Engineer: Which surface does the binder cover? The target is a HepT family RNase toxin from Marinimicrobium: MRLELYLQETATQAEKHRRLLKSAATRLENGSLSELEQQGVLHSLQVIIENAIGKARHLLKANNQTVPVSAYDVITAATENNILPKDQSSEWAAVIGLRNRIVHDYLNVDFAVIEGLMKEKRYSLVLDFLTKKETA
The starting design is a 63-residue minibinder: NELTEEEKEVKKFKKEKRKRMKKASKEGKKLFPGSKEAQKFFLEIVDSIFDSIELKFLERLLQ

Structure prediction before any mutation:
């Protein structure tokens, strides 16, 4: 099934990013990230957040729901439809905001903020959603 | 046993990706000589770029 193939690929890619982000977080505990490693982290954060919004959109569509245009409204609809936990709404809003800053304001991204997010593993909810097995 | 046209395209894409990843490995050694860690990170980024292209193809099929 086309949706099943899409969801499987989404989960596979998410596990690759989990390894990269975990490796980067470990390096931060023992020092600092090189410029290349910083760019890899920003890339991975952008990709996983974008892929999560995409997964939520397609799950809403598969559930015969209207798919909102804005990422924030997609998250709201996803929590209302039990696709995402309702108690994670503010965390999802924060990661969408982070993605918007990475994409639209990358010259002004303060990597110290990113380092804090990495040390606290605040990206985990995104990866957990991407790797969650979905039932039809 | 029987692949849909979409599954055939994904398989073709993955085959081309493997070819390009071999080239990227060679380029990573030129760009970051003496640092296996930088070479590995470079390859992970390249791998992710191709993965994103594949996923966008799959998304178009859901439209």

Analyst: A mostly helical face, running from target Leu5 and Tyr6 past Gln13 and His43 to Leu36. The binder's second helix supplies most contacts. All structures here are modeled, so every effect on binding is a prediction.

Engineer: True or false: p.Glu44Met/p.Ile45Lys/p.Asp51Glu/p.Leu55Val weakens predicted binding.

Analyst: True, and no reliable pose emerges. These second-helix positions originally touch target Leu20, Gly40, Lys16 and Tyr6, respectively. No single replacement can be blamed.

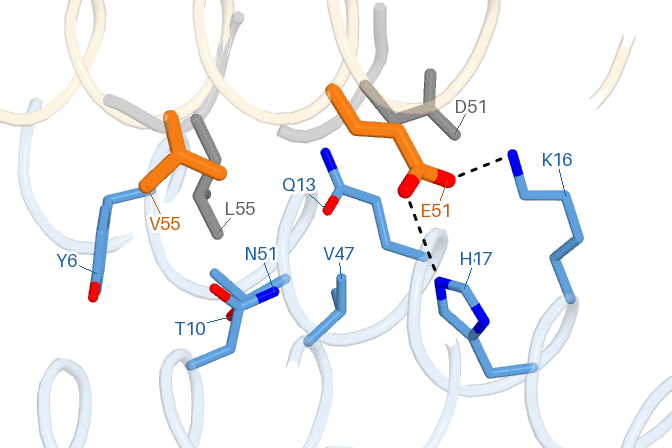
Binder p.Asp51Glu/p.Leu55Val near target Tyr6, Gln13 and Lys16, with old side chains gray, new ones orange and target residues blue. These views use one predicted model apiece and draw its polar contacts as dashes; the description keeps to bonds found in a majority of the models.

Engineer: Up, down or flat for p.Ser48Ala/p.Gln63Tyr?

Analyst: Sharply down in the prediction, with placement uncertain. Alanine lacks the hydroxyl that binder Ser48 offers target His17 and His43. That may matter more than changing the terminal glutamine, which only grazes target Lys61.

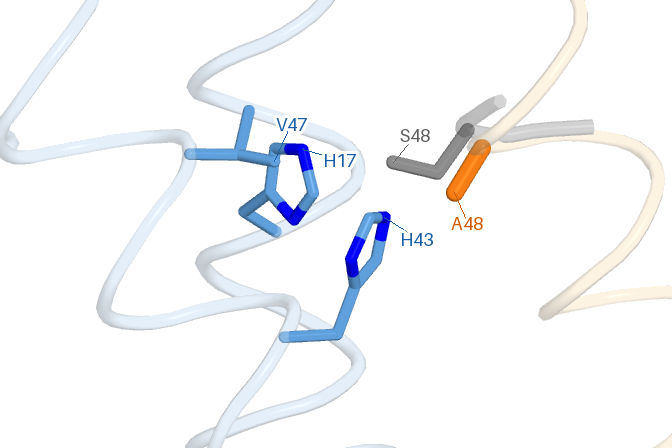
Binder p.Ser48Ala near target His17 and His43.

Engineer: Would p.Leu58Met be a step backward?

Analyst: No, a predicted step forward, making this the best design so far. Near the second helix's end, methionine keeps leucine's contacts with target Leu5, Tyr6 and Glu9 and also reaches Met1. Its flexible chain may fit better.

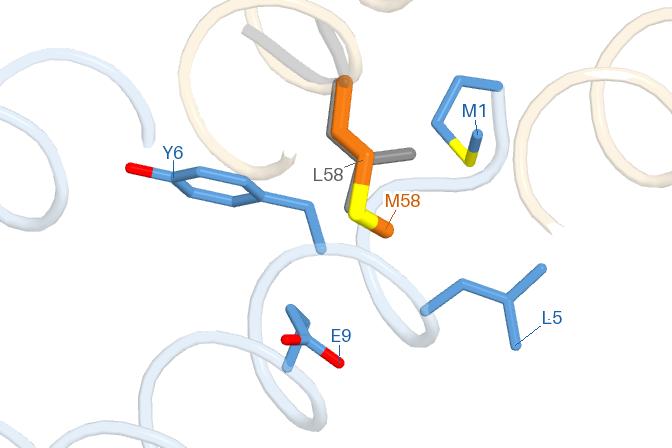
Binder p.Leu58Met among target Met1, Leu5, Tyr6 and Glu9.

Engineer: Does p.Ala38Glu reduce binding?

Analyst: No, predicted binding holds. Early in the second helix, glutamate rests against target Leu36, which alanine only brushes, but gains no polar partner. It is not kept.

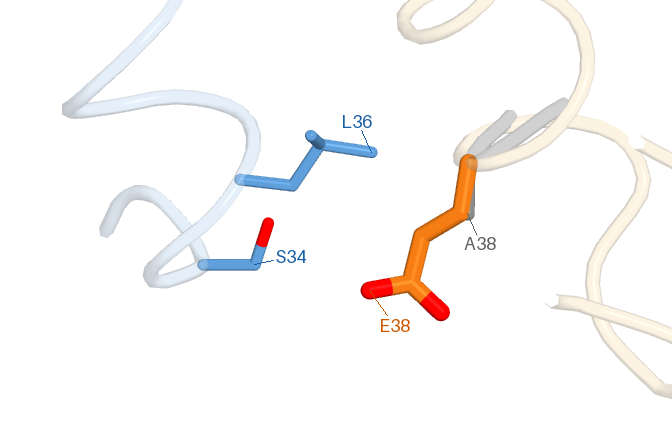
Binder p.Ala38Glu beside target Ser34 and Leu36.

Engineer: True or false: p.Glu7Tyr/p.Glu44Ser binds less well than the best design so far.

Analyst: True, as modeled. On the first helix, tyrosine still touches target Leu5 but loses glutamate's salt bridge to target Arg2, a possible cause. Binder position 44 skims target Leu20 either way.

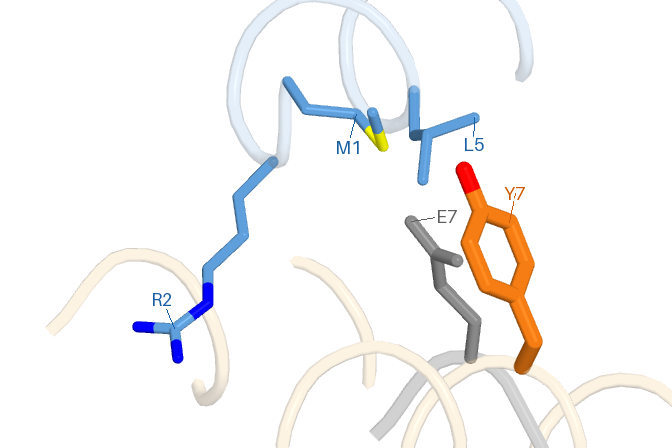
Binder p.Glu7Tyr near target Arg2 and Leu5.

Engineer: Which way does p.Leu55Asn move binding: up, down or flat?

Analyst: Far down, by prediction, leaving no dependable pose. Binder Leu55 nestles among target Tyr6, Glu9, Gln13 and Asn51. Despite those polar neighbors, the spot apparently needs a hydrophobic side chain.

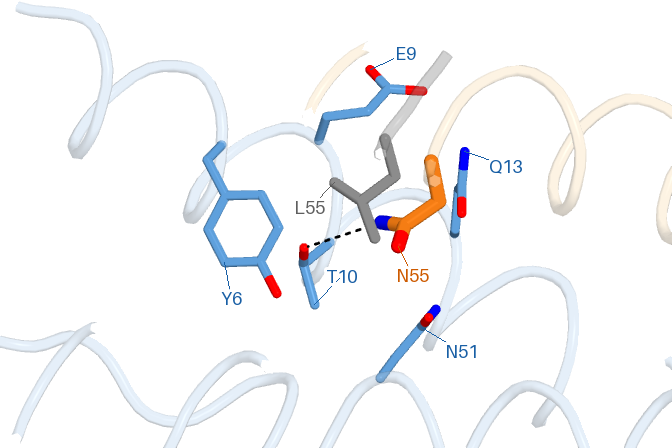
Binder p.Leu55Asn among target Tyr6, Glu9, Gln13 and Asn51.

Engineer: Is p.Lys14Ala/p.Ala38Glu/p.Leu43Asp/p.Ile45Phe a step backward?

Analyst: Yes, a large predicted one, with the pose unresolved. Alanine cannot keep binder Lys14's salt bridge to target Glu9, and phenylalanine may crowd target Gly40. Binder Leu43 has no steady target contact, but aspartate could destabilize its helix.

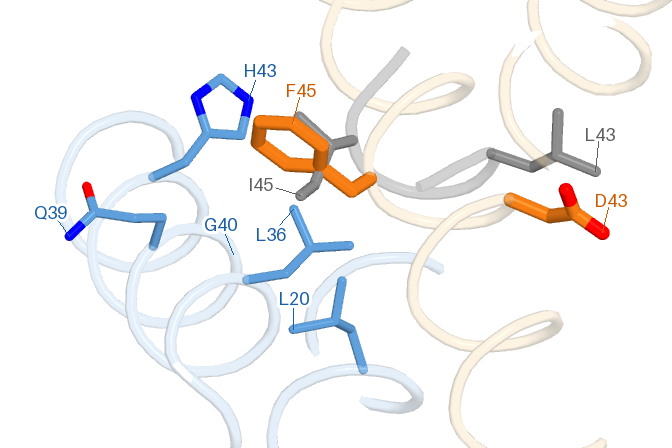
Binder p.Ile45Phe/p.Leu43Asp with target Leu36, Gly40 and His43.

Engineer: Does p.Glu59Asp/p.Arg60Glu reduce binding?

Analyst: No, computed binding holds, and neither is kept. The shorter acid at binder position 59 trades a hydrogen bond to target Tyr6 for one to His58. Position 60 has no lasting partner either way.

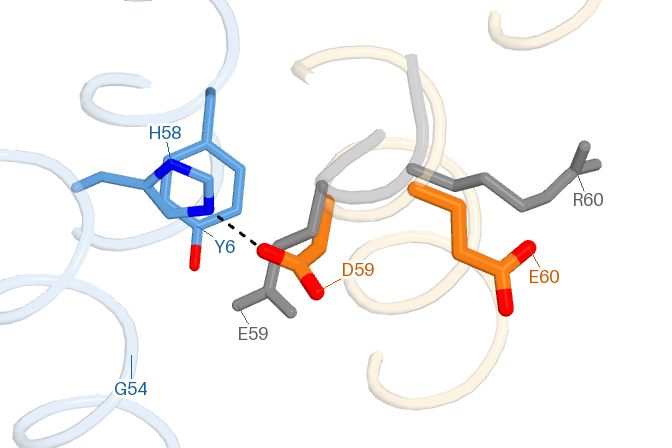
Binder p.Glu59Asp/p.Arg60Glu near target Tyr6 and His58.

Engineer: True or false: p.Glu44Phe/p.Glu59Asp weakens binding.

Analyst: False; predicted binding improves, and both carry forward. Binder Phe44 lies against target His17 and Leu20, where glutamate only skims the leucine. Asp59 again bonds to target His58. The ring's added coverage is the likelier cause, though it is not tested alone.

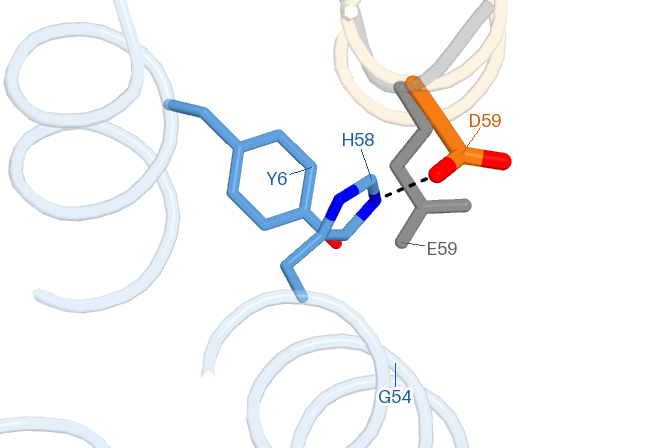
Binder p.Glu59Asp near target Tyr6 and His58.

Engineer: Up, down or flat for p.Glu37Ser?

Analyst: Down, in the model. Serine removes a like-charge encounter with the target's own Glu37 but finds no steady partner. The contacts do not explain the decline.

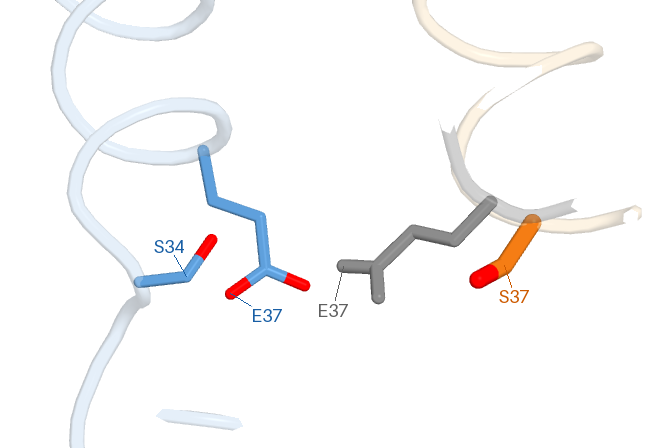
Binder p.Glu37Ser near target Ser34 and Glu37.

Engineer: Would p.Lys12Glu/p.Glu37Ser/p.Ala38Glu/p.Glu54Leu set the binder back?

Analyst: No, it is a predicted advance, and all four carry forward. Binder Ser37 now hydrogen-bonds to target Arg27 and Glu37, and binder Glu38 to target Ser34. Leu54 touches target Glu9 without the former charge repulsion, while position 12 stays off the interface. Neither Ser37 nor Glu38 helps alone in earlier candidates, so they may cooperate, but the credit cannot be divided.

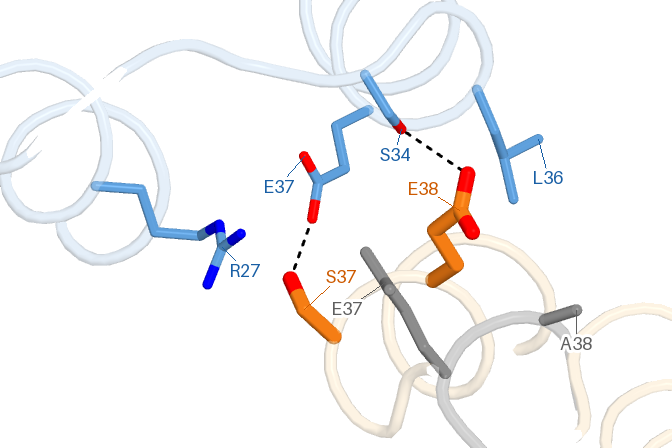
Binder p.Glu37Ser/p.Ala38Glu with target Arg27, Ser34, Leu36 and Glu37.

Engineer: Does p.Glu38Tyr/p.Phe42Asp reduce binding?

Analyst: Yes, predicted binding falls steeply, and no trustworthy pose remains. A bulky ring replaces the acid bonded to target Ser34, while a charge replaces a ring at the edge of hydrophobic target Leu36. Either could hurt.

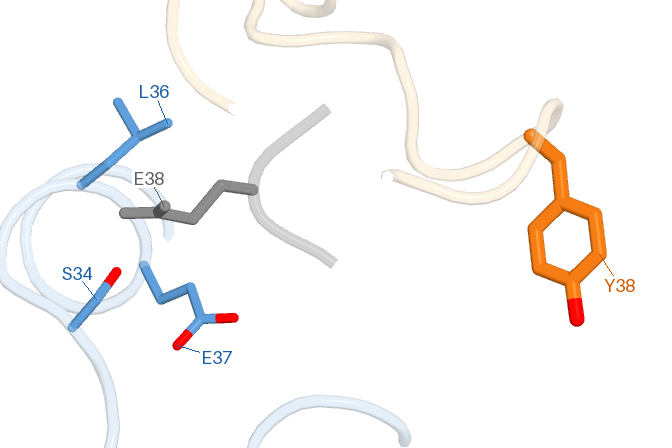
Binder p.Glu38Tyr overlaid on the earlier pose, beside target Ser34, Leu36 and Glu37.

Engineer: True or false: p.Asp51Gln/p.Leu54Tyr falls short of the best design so far.

Analyst: True, by a wide predicted margin. Binder Gln51 hydrogen-bonds to target Glu9 and Gln13 but forfeits aspartate's salt bridge to Lys16. Tyr54 still touches target Glu9, while binder Met58 loses that contact. Lost charge pairing or added bulk may be responsible.

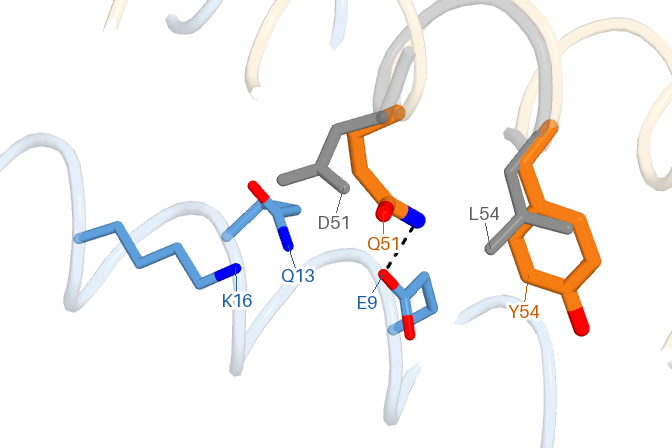
Binder p.Asp51Gln/p.Leu54Tyr with target Glu9, Gln13 and Lys16.

Engineer: Up, down or flat for p.Ser37Ile/p.Phe44Glu/p.Ile53Glu/p.Met58Leu?

Analyst: A long way down, as computed. Binder Ile37 loses serine's hydrogen bonds, and Glu44 gives up the ring's fit against target His17, Leu20 and Ser44. Both are plausible causes, since Leu58 keeps methionine's partners and position 53 stays off the interface.

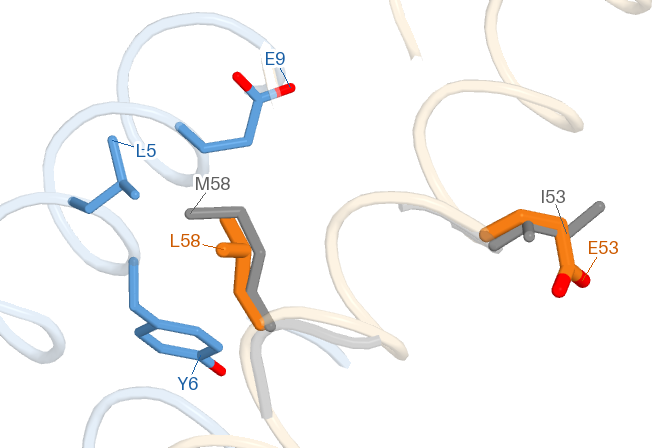
Binder p.Met58Leu/p.Ile53Glu with target Leu5, Tyr6 and Glu9.

Engineer: Would p.Glu6His/p.Leu54Phe/p.Leu55Ile/p.Leu61Val be a step backward?

Analyst: Yes, modeled binding worsens. Binder Ile55 exchanges target Asn51 for Thr10 and Gln13, Phe54 stays on target Glu9, and positions 6 and 61 make little or no contact. Binder Lys14's salt bridge disappears, perhaps because the altered shapes shift the fit.

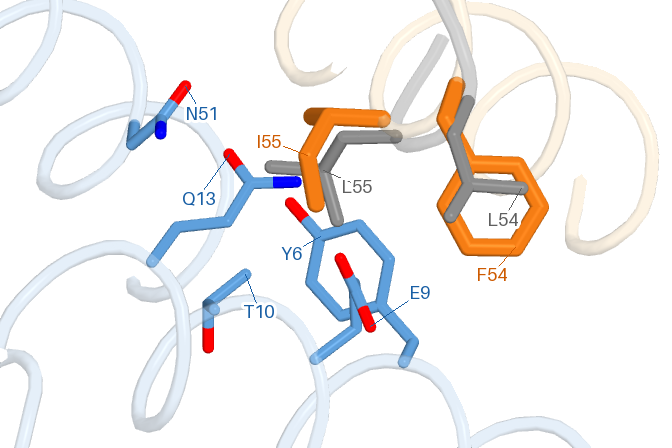
Binder p.Leu55Ile/p.Leu54Phe near target Tyr6, Glu9, Thr10 and Gln13.

Engineer: Does p.Asp47Glu/p.Ser48Glu/p.Asp51Lys/p.Leu62Val reduce binding?

Analyst: Yes, greatly in the prediction, with no convincing pose. Both binder aspartates pair with target Lys16, which Lys51 would probably repel. Glu48 may crowd target His43, and valine offers less than Leu62 to target Leu3, Tyr6 and His58.

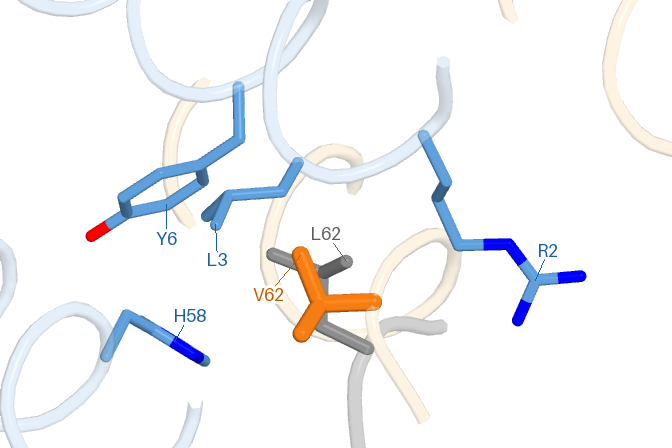
Binder p.Leu62Val overlaid on the earlier pose, near target Leu3, Tyr6 and His58.

Engineer: True or false: p.Glu38Leu weakens binding.

Analyst: True, by prediction. Leucine loses the hydrogen bond to target Ser34 and hardly reaches Leu36. Neighboring binder Ser37 also lets go of target Arg27, suggesting that glutamate steadies this end.

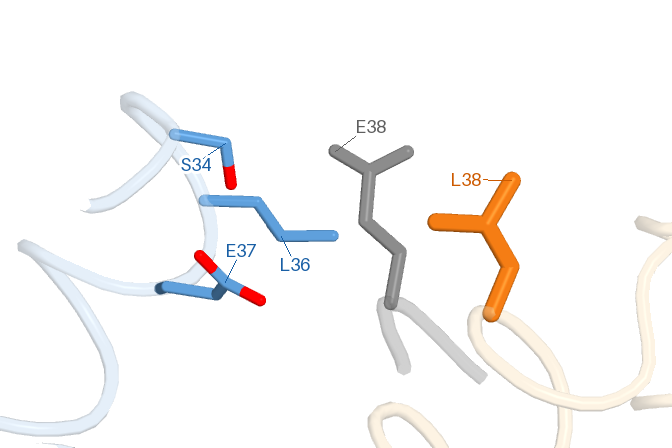
Binder p.Glu38Leu beside target Ser34, Leu36 and Glu37.

Engineer: Up, down or flat for p.Glu7Arg/p.Ile45Met/p.Asp47Ala/p.Leu62Phe?

Analyst: Down, as modeled. Binder Arg7 still touches target Leu5, and Met45 adds target Gln39. However, Ala47 loses the salt bridge to target Lys16, and Phe62 gains target Arg2 while leaving Leu3, His58 and Lys61. Those losses may outweigh the gains.

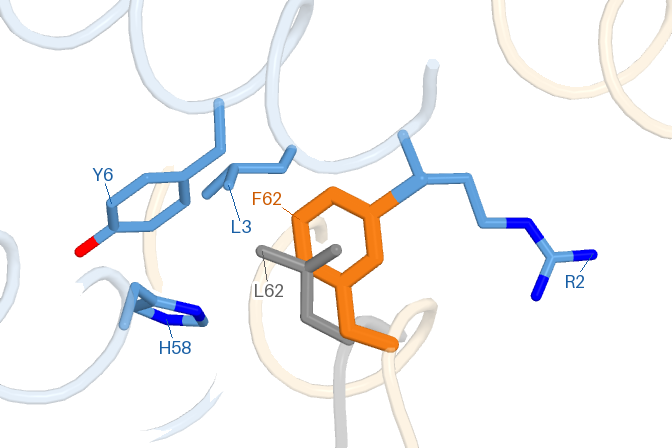
Binder p.Leu62Phe near target Arg2, Leu3, Tyr6 and His58.

Engineer: Would p.Ser37Ala be a step backward?

Analyst: Yes, predicted binding worsens. Without the hydroxyl, the bonds to target Arg27 and Glu37 vanish, and binder Glu38 releases target Ser34. This again suggests that the two binder residues support each other.

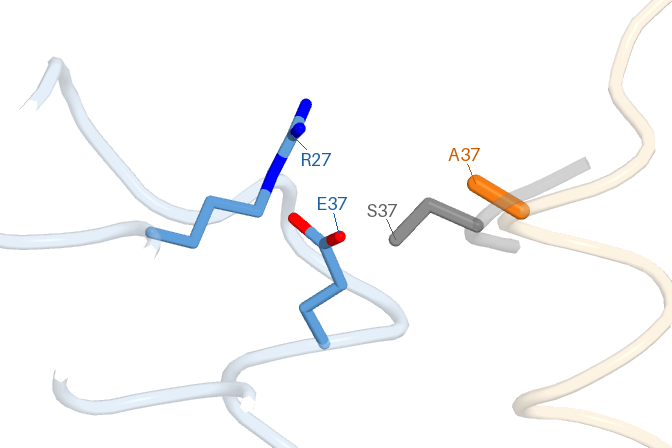
Binder p.Ser37Ala near target Arg27 and Glu37.

Engineer: Which design is best overall?

Analyst: The one carrying p.Lys12Glu/p.Glu37Ser/p.Ala38Glu/p.Glu44Phe/p.Glu54Leu/p.Leu58Met/p.Glu59Asp. It is predicted to bind far better than the start, with a confidently modeled interface. Its sequence is: NELTEEEKEVKEFKKEKRKRMKKASKEGKKLFPGSKSEQKFFLFIVDSIFDSILLKFMDRLLQ

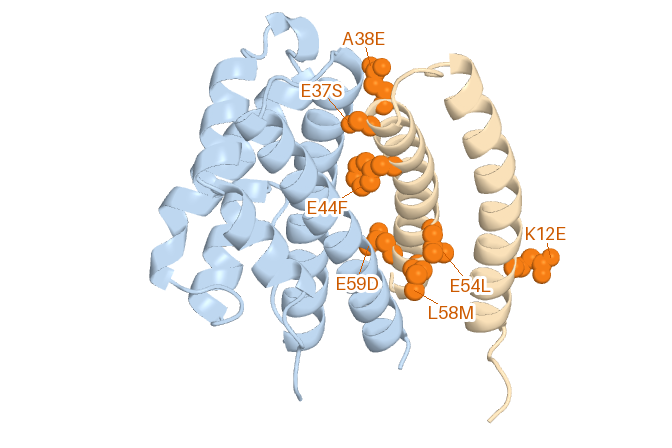
The final complex, with the target pale blue, the binder pale orange and side chains that differ from the start as orange spheres.

Engineer: What does this target want from a binder?

Analyst: The predictions favor a long helix that mixes hydrophobic patches with well-placed polar groups. At one end, binder Leu55, Met58 and Leu62 surround target Tyr6. In the middle, binder Phe41 and Phe44 cover target Leu20. At the other end, binder Ser37 and Glu38 together hydrogen-bond to target Arg27, Glu37 and Ser34. Single replacements support the choices at 37, 38, 55 and 58 most directly.

Less direct evidence favors binder aspartates at 47 and 51 for target Lys16, a small hydroxyl at 48 for target His43, and lysine at 14 and leucine at 54 beside target Glu9. The predictions argue against a polar residue at 55, removing the charges facing target Lys16, or changing either Ser37 or Glu38 to a nonpolar residue once they are paired.